# Reshaping an antibody Fv against a YfiR family protein

The surface covered by this antibody Fv, on a YfiR family protein from Flavobacteriales, has two parts. One is a helical face of methionine, leucine and aromatic side chains bordered by lysines, and the other is a neighbouring stretch of strand and loop bearing two arginines. All structures and binding effects described here were computed, and none was measured.

Target sequence, possibly a single domain of the protein: MYNKFKISFLLGLVILFKSSITFSQMDPAKALKMKMKGMYLYQFAKNVYWPSDYNTGDFSVGIFGSKDLFNLLNTTFKDKVTGSQKIVWDFYETASDIKDCHLLFVCKEETNMISKVTKLIKQKTLLVTELADISNSSSSMINLLYVNSRLRYQLNKSESEKNNFKFKQKFADLAYSKI

Starting Fv: VH: QVQLVQSGAEVKKPGSSVKVSCKASGYTFTDYNIHWVRQAPGQGLEWIGYIYPDDGDTEYNQKFKDKATITADESTNTAYMELSSLRSEDTAVYYCAREELFVLYWGQGTLVTVSS VL: DIQMTQSPSTLSASVGDRVTITCSASSSNFLVHWYQQKPGKAPKLLIYTIEFLASGVPARFSGSGSGTEFTLTISSLQPDDFATYYCHQDYRNRLTFGQGTKVEVK

Backbone model:
């Protein structure tokens, strides 16, 4: 009885320990890349002059395409605010799941869906993309990309201004490129 | 495991030159910038410049533009910094550092002493 | 080029103290980081992009700021925290460091 109980407990503990190690052993380089994307999304929220009707309630940021990115942002950035607005993170697995939000990030894995996404959000949402270059989509307002393994951003000022989103000048000055 | 291992301490006379090496391991050498930073005795950190080993692109702090030359050798995964026309004020610890996402990961440092 | 100015240059403190170090940049930025350096050692990253704690760094360290003003705080100083601290920024691919703040035993 005692030996069988100990063996069962040890086997259960080993399984739980392996499972815990697997979840807690996310590749640090991958985690850093996701945290840096979150930092940029957070800075984008803080560095846009939003229309006045966007300044009430929670500030919503939609993540389309990466559950891992959403989970990391929703834990690491859960207490972040922009002005008086709490930032809330939402996950969209498919384009049909997308709801109204202030800022939508289309992950690299879903870049082929940008045309469909643009039709769904129309002119209500700041569109952030992960394209090889911002010129690959006329609808992207901010694009994240890697340059020499540095995460940088590109701006489409005219497209964002058509949607009544204006970038703060000092933030625009730090962009890798602008069109 | 990412490692940057620098060459050993150097003692040089004024007017000479020195070439400090920084051997990288544990990552793809050509994918990341290598920066050089110096620290004179009792002083703060000063950025010298960087190289992107993939294409040899460099950028320098204007203070060091005529003093330092940064190169890289892909075949040995090694970055180099050569300091020319050494003066006593060039006495410092020189660090190489790998940049990832605007964050520096440092080598152990190389003391260069310039004395008559 | 961008200048970073740290204050104070030297700070005497006891274990358990709340320590605050400030850094002022000549131009607005958010790519601002904090490093810890102990004698004879390379600098170690503490905080990246103003407020995000680096992996393995104790929670007593925190960063804050916006625009041109940034702060590193140690909520309850520990013996391991006696070191020199540097703010650092990337402005358009050019790097600068503050002059450093030495935190030493009272």
């Amino acid at each position: 009885m005692y030996n069988k109980f100990k063996i069962s407990f040890l086997l259960g503990l080993v399984i739980l320990f392996k499972s815990s190690i697997t979840f807690s052993q996310m590749d640090p380089a991958k985690a850093l890349k996701m945290k840096m994307k979150g930092m940029y999304l957070y800075q984008f929220a803080k560095n846009v002059y939003w229309p006045s009707d966007y300044n009430t309630g929670d500030f919503s940021v939609g993540i389309f395409g990466s559950k891992d990115l959403f989970n990391l942002l929703n834990t690491t950035f859960k207490d972040k605010v922009t002005g008086s607005q709490k930032i809330v993170w939402d996950f969209y697995e498919t384009a049909s799941d997308i709801k109204d939000c202030h800022l939508l990030f289309v992950c690299k894995e879903e870049t082929n869906m940008i045309s469909k996404v643009t039709k769904l959000i129309k002119q209500k949402t700041l569109l952030v993309t992960e394209l090889a270059d911002i010129s690959n989509s006329s609808s992207s307002m901010i694009n994240l990309l890697y340059v020499n393994s540095r995460l940088r951003y590109q701006l489409n000022k005219s497209e964002s201004e058509k949607n009544n989103f204006k970038f703060k000048q000092k933030f625009a000055d730090l962009a890798y490129s602008k069109i | 495991q990412v490692q940057l291992v620098q060459s050993g301490a150097e003692v040089k006379k004024p007017g000479s030159s020195v070439k400090v090496s920084c051997k990288a391991s544990g990552y793809t050498f050509t994918d990341y910038n290598i920066h050089w930073v110096r620290q004179a005795p009792g002083q703060g950190l000063e950025w010298i410049g960087y190289i992107y080993p993939d294409d040899g692109d460099t950028e320098y702090n204007q203070k060091f533009k005529d003093k330092a030359t940064i190169t890289a050798d892909e075949s040995t995964n090694t970055a180099y910094m050569e300091l020319s026309s050494l003066r006593s004020e060039d006495t410092a610890v020189y660090y190489c550092a790998r940049e990832e996402l605007f964050v520096l990961y440092w080598g152990q440092g190389t003391l260069v002493t310039v004395s008559s | 080029d961008i200048q970073m100015t740290q204050s104070p240059s030297t700070l005497s403190a006891s274990v358990g103290d709340r320590v605050t170090i400030t850094c002022s940049a000549s131009s607005s930025n958010f790519l601002v980081h904090w490093y810890q350096q102990k004698p004879g050692k390379a600098p170690k990253l503490l905080i990246y992009t103003i407020e995000f704690l680096a992996s393995g760094v104790p929670a007593r360290f925190s960063g804050s700021g916006s625009g041109t003003e940034f702060t590193l705080t140690i909520s309850s100083l520990q013996p391991d925290d006696f070191a020199t601290y540097y703010c650092h920024q990337d402005y358009r691919n050019r790097l600068t460091f503050g002059q450093g703040t030495k935190v030493e035993v009272k």

Binder residues are marked HC (heavy chain) or LC (light chain), and unmarked residues belong to the target. Numbering runs sequentially along each chain and follows no antibody scheme.

In the starting model, HC Leu101 and HC Phe102 of CDR-H3 lay against Met36 and Leu151. LC Phe30 sat among Met39, Tyr40, Gln43, Tyr153, Phe171 and Leu174, while HC Glu99 and LC Asp90 paired with Arg150. A script chose each round's mutations and applied them to the baseline, the best design up to that point.

## Round 1

HC F102Y with LC T49R came out far behind the starting design in the prediction. The variant could not be placed reliably on the target, so only the old contacts offered clues. HC Phe102 had nestled among Met36, Tyr40, Arg150, Leu151 and Arg152, and LC Thr49 in CDR-L2 had touched Met39. An added hydroxyl or a long cation may have been hard to bury there.

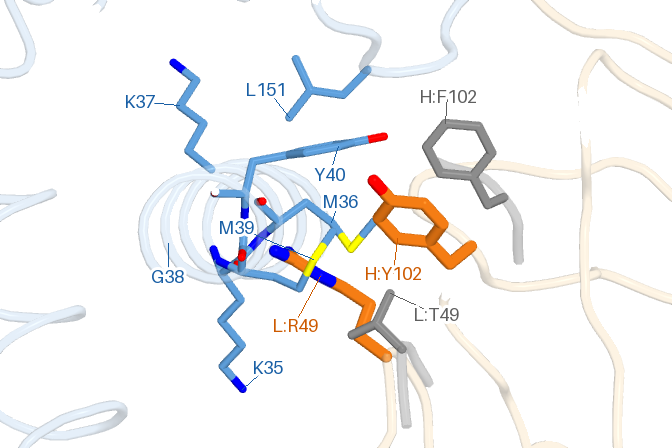
HC F102Y and LC T49R overlaid on the baseline pose near Met36, Met39, Tyr40 and Leu151, with old side chains gray, new ones orange and target residues blue. In every panel, a dashed line is a polar contact in that particular model; a bond that most other predictions lack is treated as absent in the text.

## Round 2

The prediction put LC N29S/F30M/L31A/E51Y far behind, again without a dependable binding pose. The set removed the broadly packed ring of LC Phe30 in CDR-L1, shrank its two lightly engaged neighbours, and took away the charge that paired LC Glu51 with Lys80. The ring and the salt bridge were the likeliest losses, though their effects could not be separated.

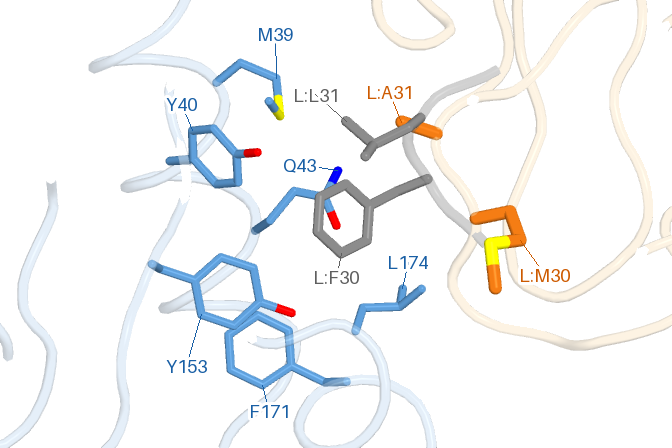
LC F30M/L31A overlaid on the baseline pose beside Met39, Tyr40, Gln43, Tyr153, Phe171 and Leu174.

## Round 3

HC E100L with LC N93D came out ahead in the prediction and became the baseline. LC Asn93 in CDR-L3 had hydrogen-bonded to Arg150 and Arg152, and aspartate, with nearly the same shape, formed salt bridges to both. In CDR-H3, HC Leu100 kept the contact with Leu32 while giving it a nonpolar partner. Either change could have helped, and together they outweighed the loss of HC Phe102's packing against Tyr40 and Leu151.

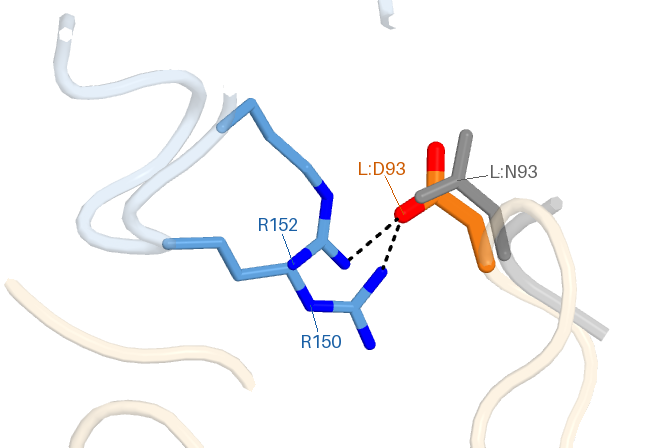
LC N93D beside Arg150 and Arg152.

## Round 4

With HC D31N/V103M and LC Y48F/Y91L, the design fell far behind in the prediction. HC Asn31 kept the backbone hydrogen bond to Ser149, HC Met103 still lay against Leu32, and LC Leu91 still met Leu174. In the framework, LC Phe48 made fuller contact with Lys35 than the tyrosine had. These contacts did not explain the drop.

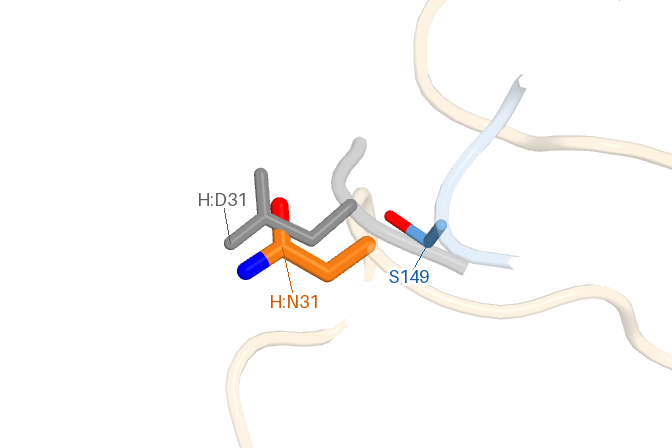
HC D31N beside Ser149.

## Round 5

HC L101D with LC R92K moved ahead in the prediction, and both were carried forward. HC Leu101 had rested on Leu32, Lys33 and Met36. The aspartate kept Met36, hydrogen-bonded to Tyr146 and the Leu151 backbone, and paired its own backbone with that of Ser149. HC Asn33 and HC Glu99 also gained backbone hydrogen bonds involving Ser149.

LC Lys92, meanwhile, lost the arginine's hydrogen bond to the Asp173 backbone. The new polar network along the strand and loop seemed the more plausible source of the gain, although neither mutation was tested alone.

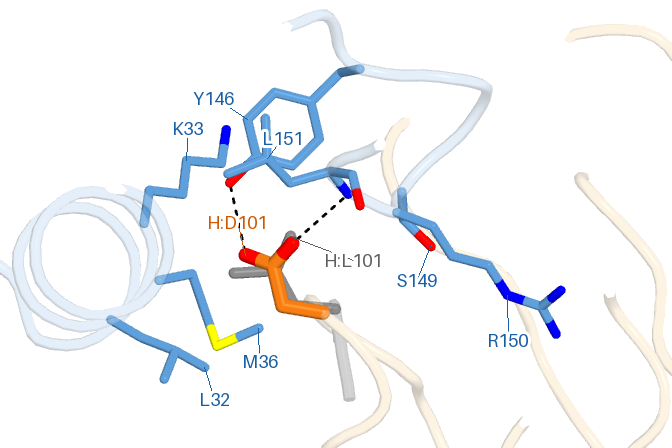
HC L101D among Leu32, Lys33, Met36, Tyr146, Ser149 and Leu151.

## Round 6

Combining HC Y32V/F102D with LC N29W/T49I brought the design out ahead in the prediction, making it the new baseline. HC Asp102 retained contact with Met36 and Arg150 and added a salt bridge to Arg152. Where LC Asn29 had only grazed Leu174, tryptophan spread across Tyr40, Tyr153, Phe171 and Leu174, a patch suited to a large ring. LC Ile49 added Lys35 to the two methionines that threonine had touched, whereas HC Val32 in CDR-H1 largely withdrew from Ser149.

The pose also shifted, trading the Ser149 bonds of HC Asn33 and HC Glu99 for others, including one from HC Asn33 to Asn148. The gain therefore belonged to the set as a whole.

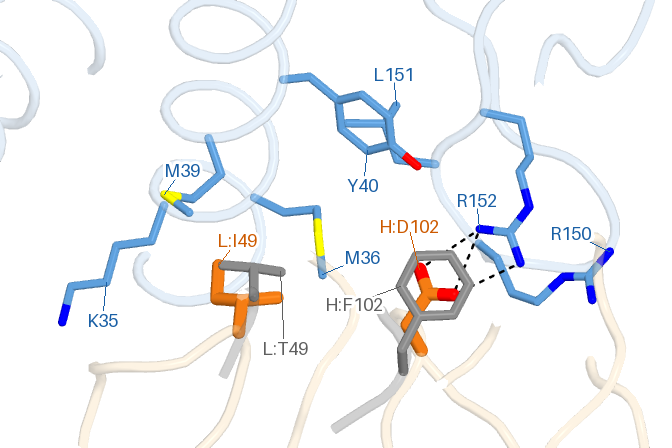
HC F102D and LC T49I near Lys35, Met36, Met39, Arg150 and Arg152.

## Round 7

HC V32Y with LC W29S landed far behind in the prediction. The restored HC Tyr32 leaned on Ser149 again, but LC Ser29 left the aromatic patch and only brushed Leu174. HC Asn33 also lost its hold on Asn148. Losing the surface buried by the tryptophan was a reasonable explanation, though the tyrosine may have contributed.

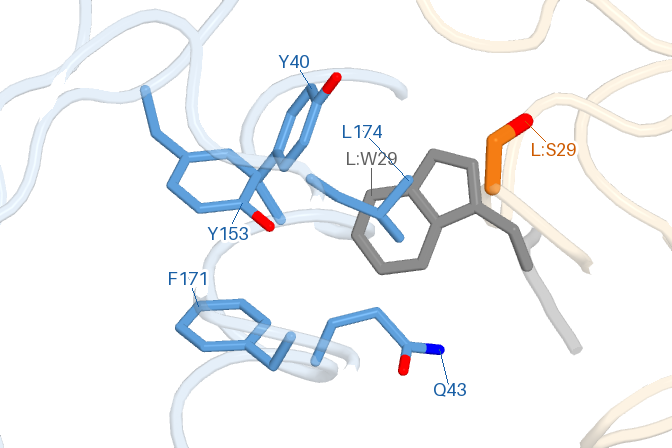
LC W29S facing Tyr40, Gln43, Tyr153, Phe171 and Leu174.

## Round 8

The pairing of HC Y52R and LC I49P trailed the baseline by a wide predicted margin. HC Arg52 in CDR-H2 kept the contact with Asn148 but brought positive charge toward an already basic region. LC Pro49 held both methionines and lost Lys35, while LC Trp29 slipped off Tyr153 and Phe171. Proline's constrained backbone may have altered how the light chain sat.

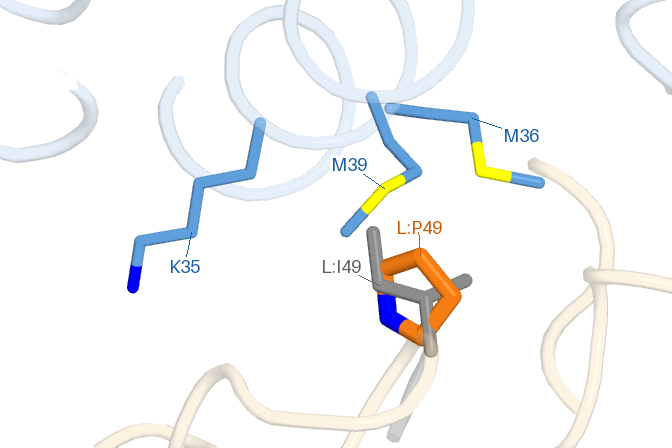
LC I49P beside Lys35, Met36 and Met39.

## Round 9

HC Y52L/D102P with LC Y48W/Y91G came out far behind in the prediction. In a shifted pose, HC Pro102 touched Met36 but had no charge to offer Arg152. HC Leu52 left Asn148, LC Gly91 gave up Leu174, and LC Trp48 met Lys35 where tyrosine had met Leu32. New packing by HC Leu100 and HC Asp101 apparently could not offset these scattered losses.

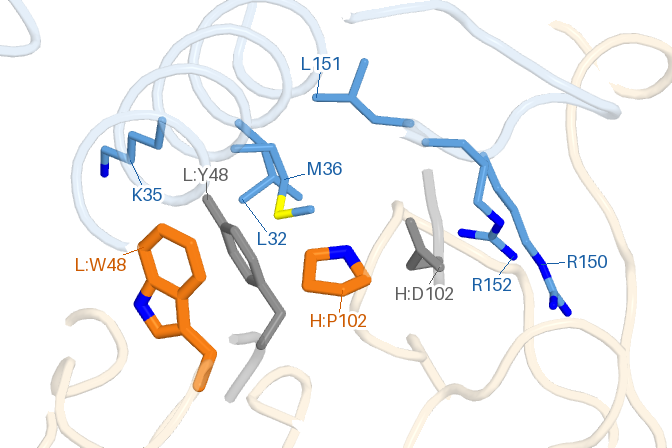
HC D102P and LC Y48W near Leu32, Lys35, Met36, Arg150 and Arg152.

## Round 10

In the prediction, HC D31T/D102Q with LC E51D/D93Y finished far behind. HC Thr31 preserved the backbone bond to Ser149, and LC Asp51 still paired with Lys80. HC Gln102 and LC Tyr93 both touched Arg150, but the salt bridges from those positions were gone. The tyrosine gained a hydrogen bond to the Val147 backbone and LC Asp90 picked up Arg150, yet removing two acids beside the arginines probably cost more.

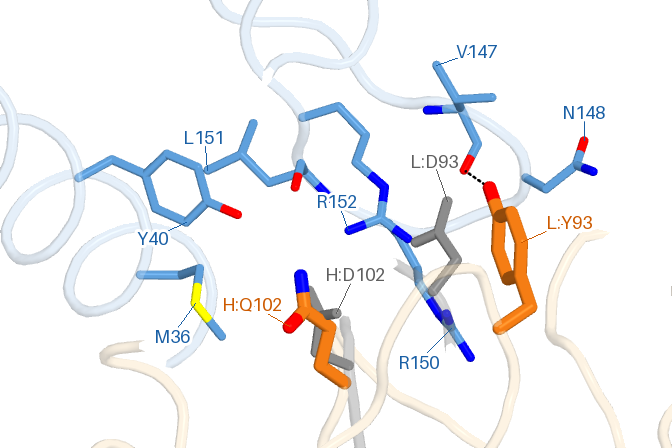
HC D102Q and LC D93Y near Met36, Val147, Asn148, Arg150 and Arg152.

## Round 11

HC E99R with LC L31Q left the design far behind in the prediction. HC Glu99 had formed a salt bridge with Arg150, and arginine put a like charge there instead, although it did hydrogen-bond to the Asn148 backbone. HC Asp102 switched from Arg152 to Arg150. LC Gln31 exchanged packing against Met36 for a hydrogen bond to Tyr40. Repulsion was the natural suspect, with the lost nonpolar contact a possible second cause.

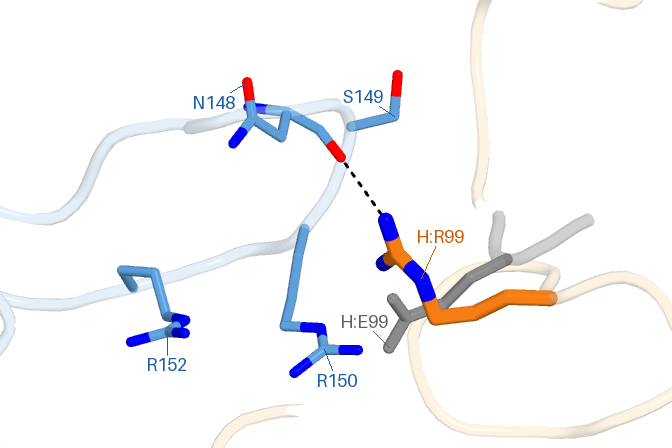
HC E99R beside Asn148, Ser149, Arg150 and Arg152.

## Round 12

LC F30N/E51Y dropped far behind in the prediction and yielded no trustworthy pose. In the baseline, LC Phe30 covered Met36, Met39, Tyr40 and Gln43, and LC Glu51 paired with Lys80. The result echoed round 2 and suggested that at least one of them helped seat the Fv. Both rounds changed both positions, so neither showed which.

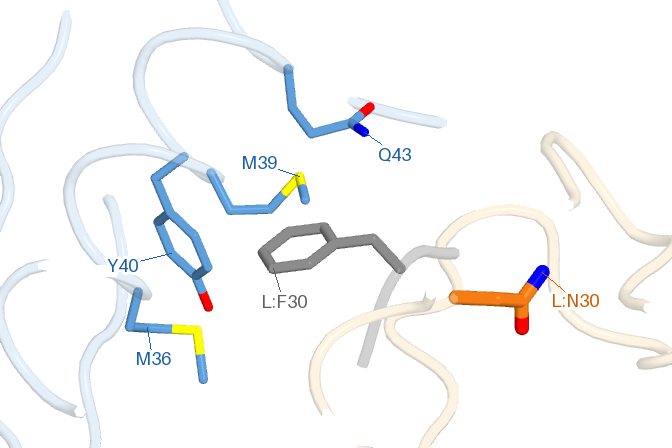
LC F30N overlaid on the baseline pose beside Met36, Met39, Tyr40 and Gln43.

## Round 13

LC F52L/Y91S came out behind in the prediction, though less severely. LC Leu52 in CDR-L2 kept Lys35 and Met39 but no longer reached Thr76 and Phe77, and LC Ser91 scarcely met Leu174. CDR-L1 contacts also rearranged, with LC Phe30 leaving Met39 for Tyr153 and Phe171. The smaller side chains presumably buried less of the helical face.

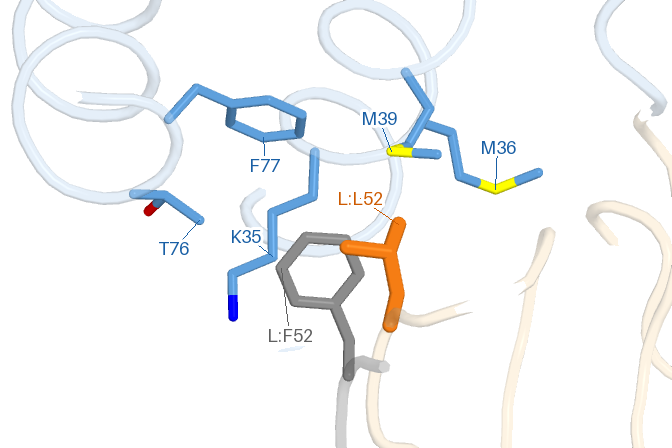
LC F52L near Lys35, Met36, Met39, Thr76 and Phe77.

## Round 14

The prediction placed LC L31Y/I50R far behind. LC Tyr31 kept Met36 and added Tyr40. LC Ile50 had only skimmed Met39, but its replacement brought a positive charge close to Lys80. HC Asn33 also lost Asn148, and HC Asp101 lost its packing against Lys33. Repulsion may have unsettled the interface, as may the bulkier tyrosine.

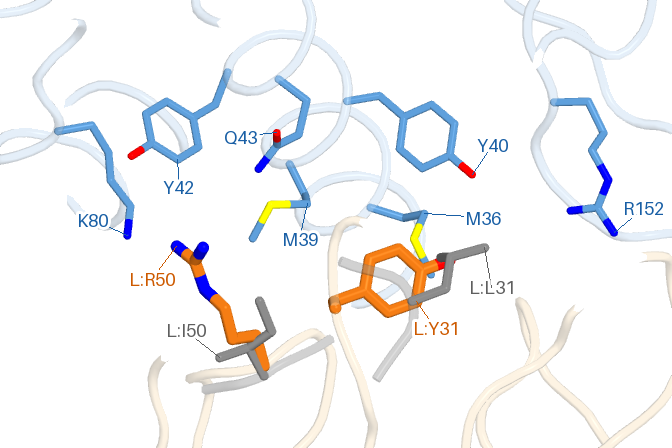
LC L31Y/I50R near Met36, Met39, Tyr40, Tyr42 and Lys80.

## The final design

The round 6 design was the best overall, far ahead of the start in the prediction and with a confidently modelled interface. It carried HC Y32V/E100L/L101D/F102D and LC N29W/T49I/R92K/N93D, accumulated in rounds 3, 5 and 6.

Final Fv: VH: QVQLVQSGAEVKKPGSSVKVSCKASGYTFTDVNIHWVRQAPGQGLEWIGYIYPDDGDTEYNQKFKDKATITADESTNTAYMELSSLRSEDTAVYYCARELDDVLYWGQGTLVTVSS VL: DIQMTQSPSTLSASVGDRVTITCSASSSWFLVHWYQQKPGKAPKLLIYIIEFLASGVPARFSGSGSGTEFTLTISSLQPDDFATYYCHQDYKDRLTFGQGTKVEVK

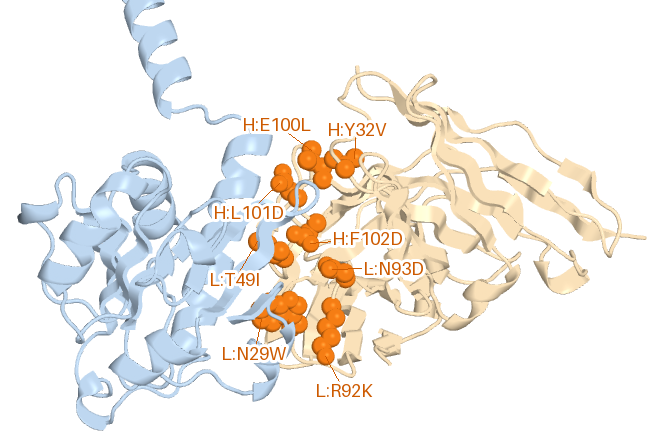
The final complex, with the target pale blue, the binder pale orange and the side chains that differ from the start shown as orange spheres.

## What this target wants from a binder

Every round changed several residues, so preferences at single positions remain inferences. Around the arginines, the predictions favored acids: HC Glu99 for Arg150, HC Asp102 and LC Asp90 for Arg152, and LC Asp93 for both. Acids also suited the bordering lysines, with HC Asp101 paired to Lys33 in the final model and LC Glu51 to Lys80. Hydrogen bonds from HC Asn33 and the backbones of HC Asp31 and HC Asp101 held the loop at Asn148 and Ser149.

On the helical face, the predictions favored substantial nonpolar side chains. LC Trp29 covered the aromatic patch, LC Phe30, LC Leu31 and LC Ile49 shared the methionines, LC Phe52 reached Phe77, and LC Tyr91 rested on Leu174.

The predictions disfavored sets that put arginine near Arg150 or Lys80, neutralized the paired acids, shrank the light chain's contacting aromatics, or introduced proline at LC position 49 or HC position 102. Overall, the models favored an acidic CDR-H3 and CDR-L3 facing the arginines, alongside light-chain rings and aliphatic side chains covering the helices.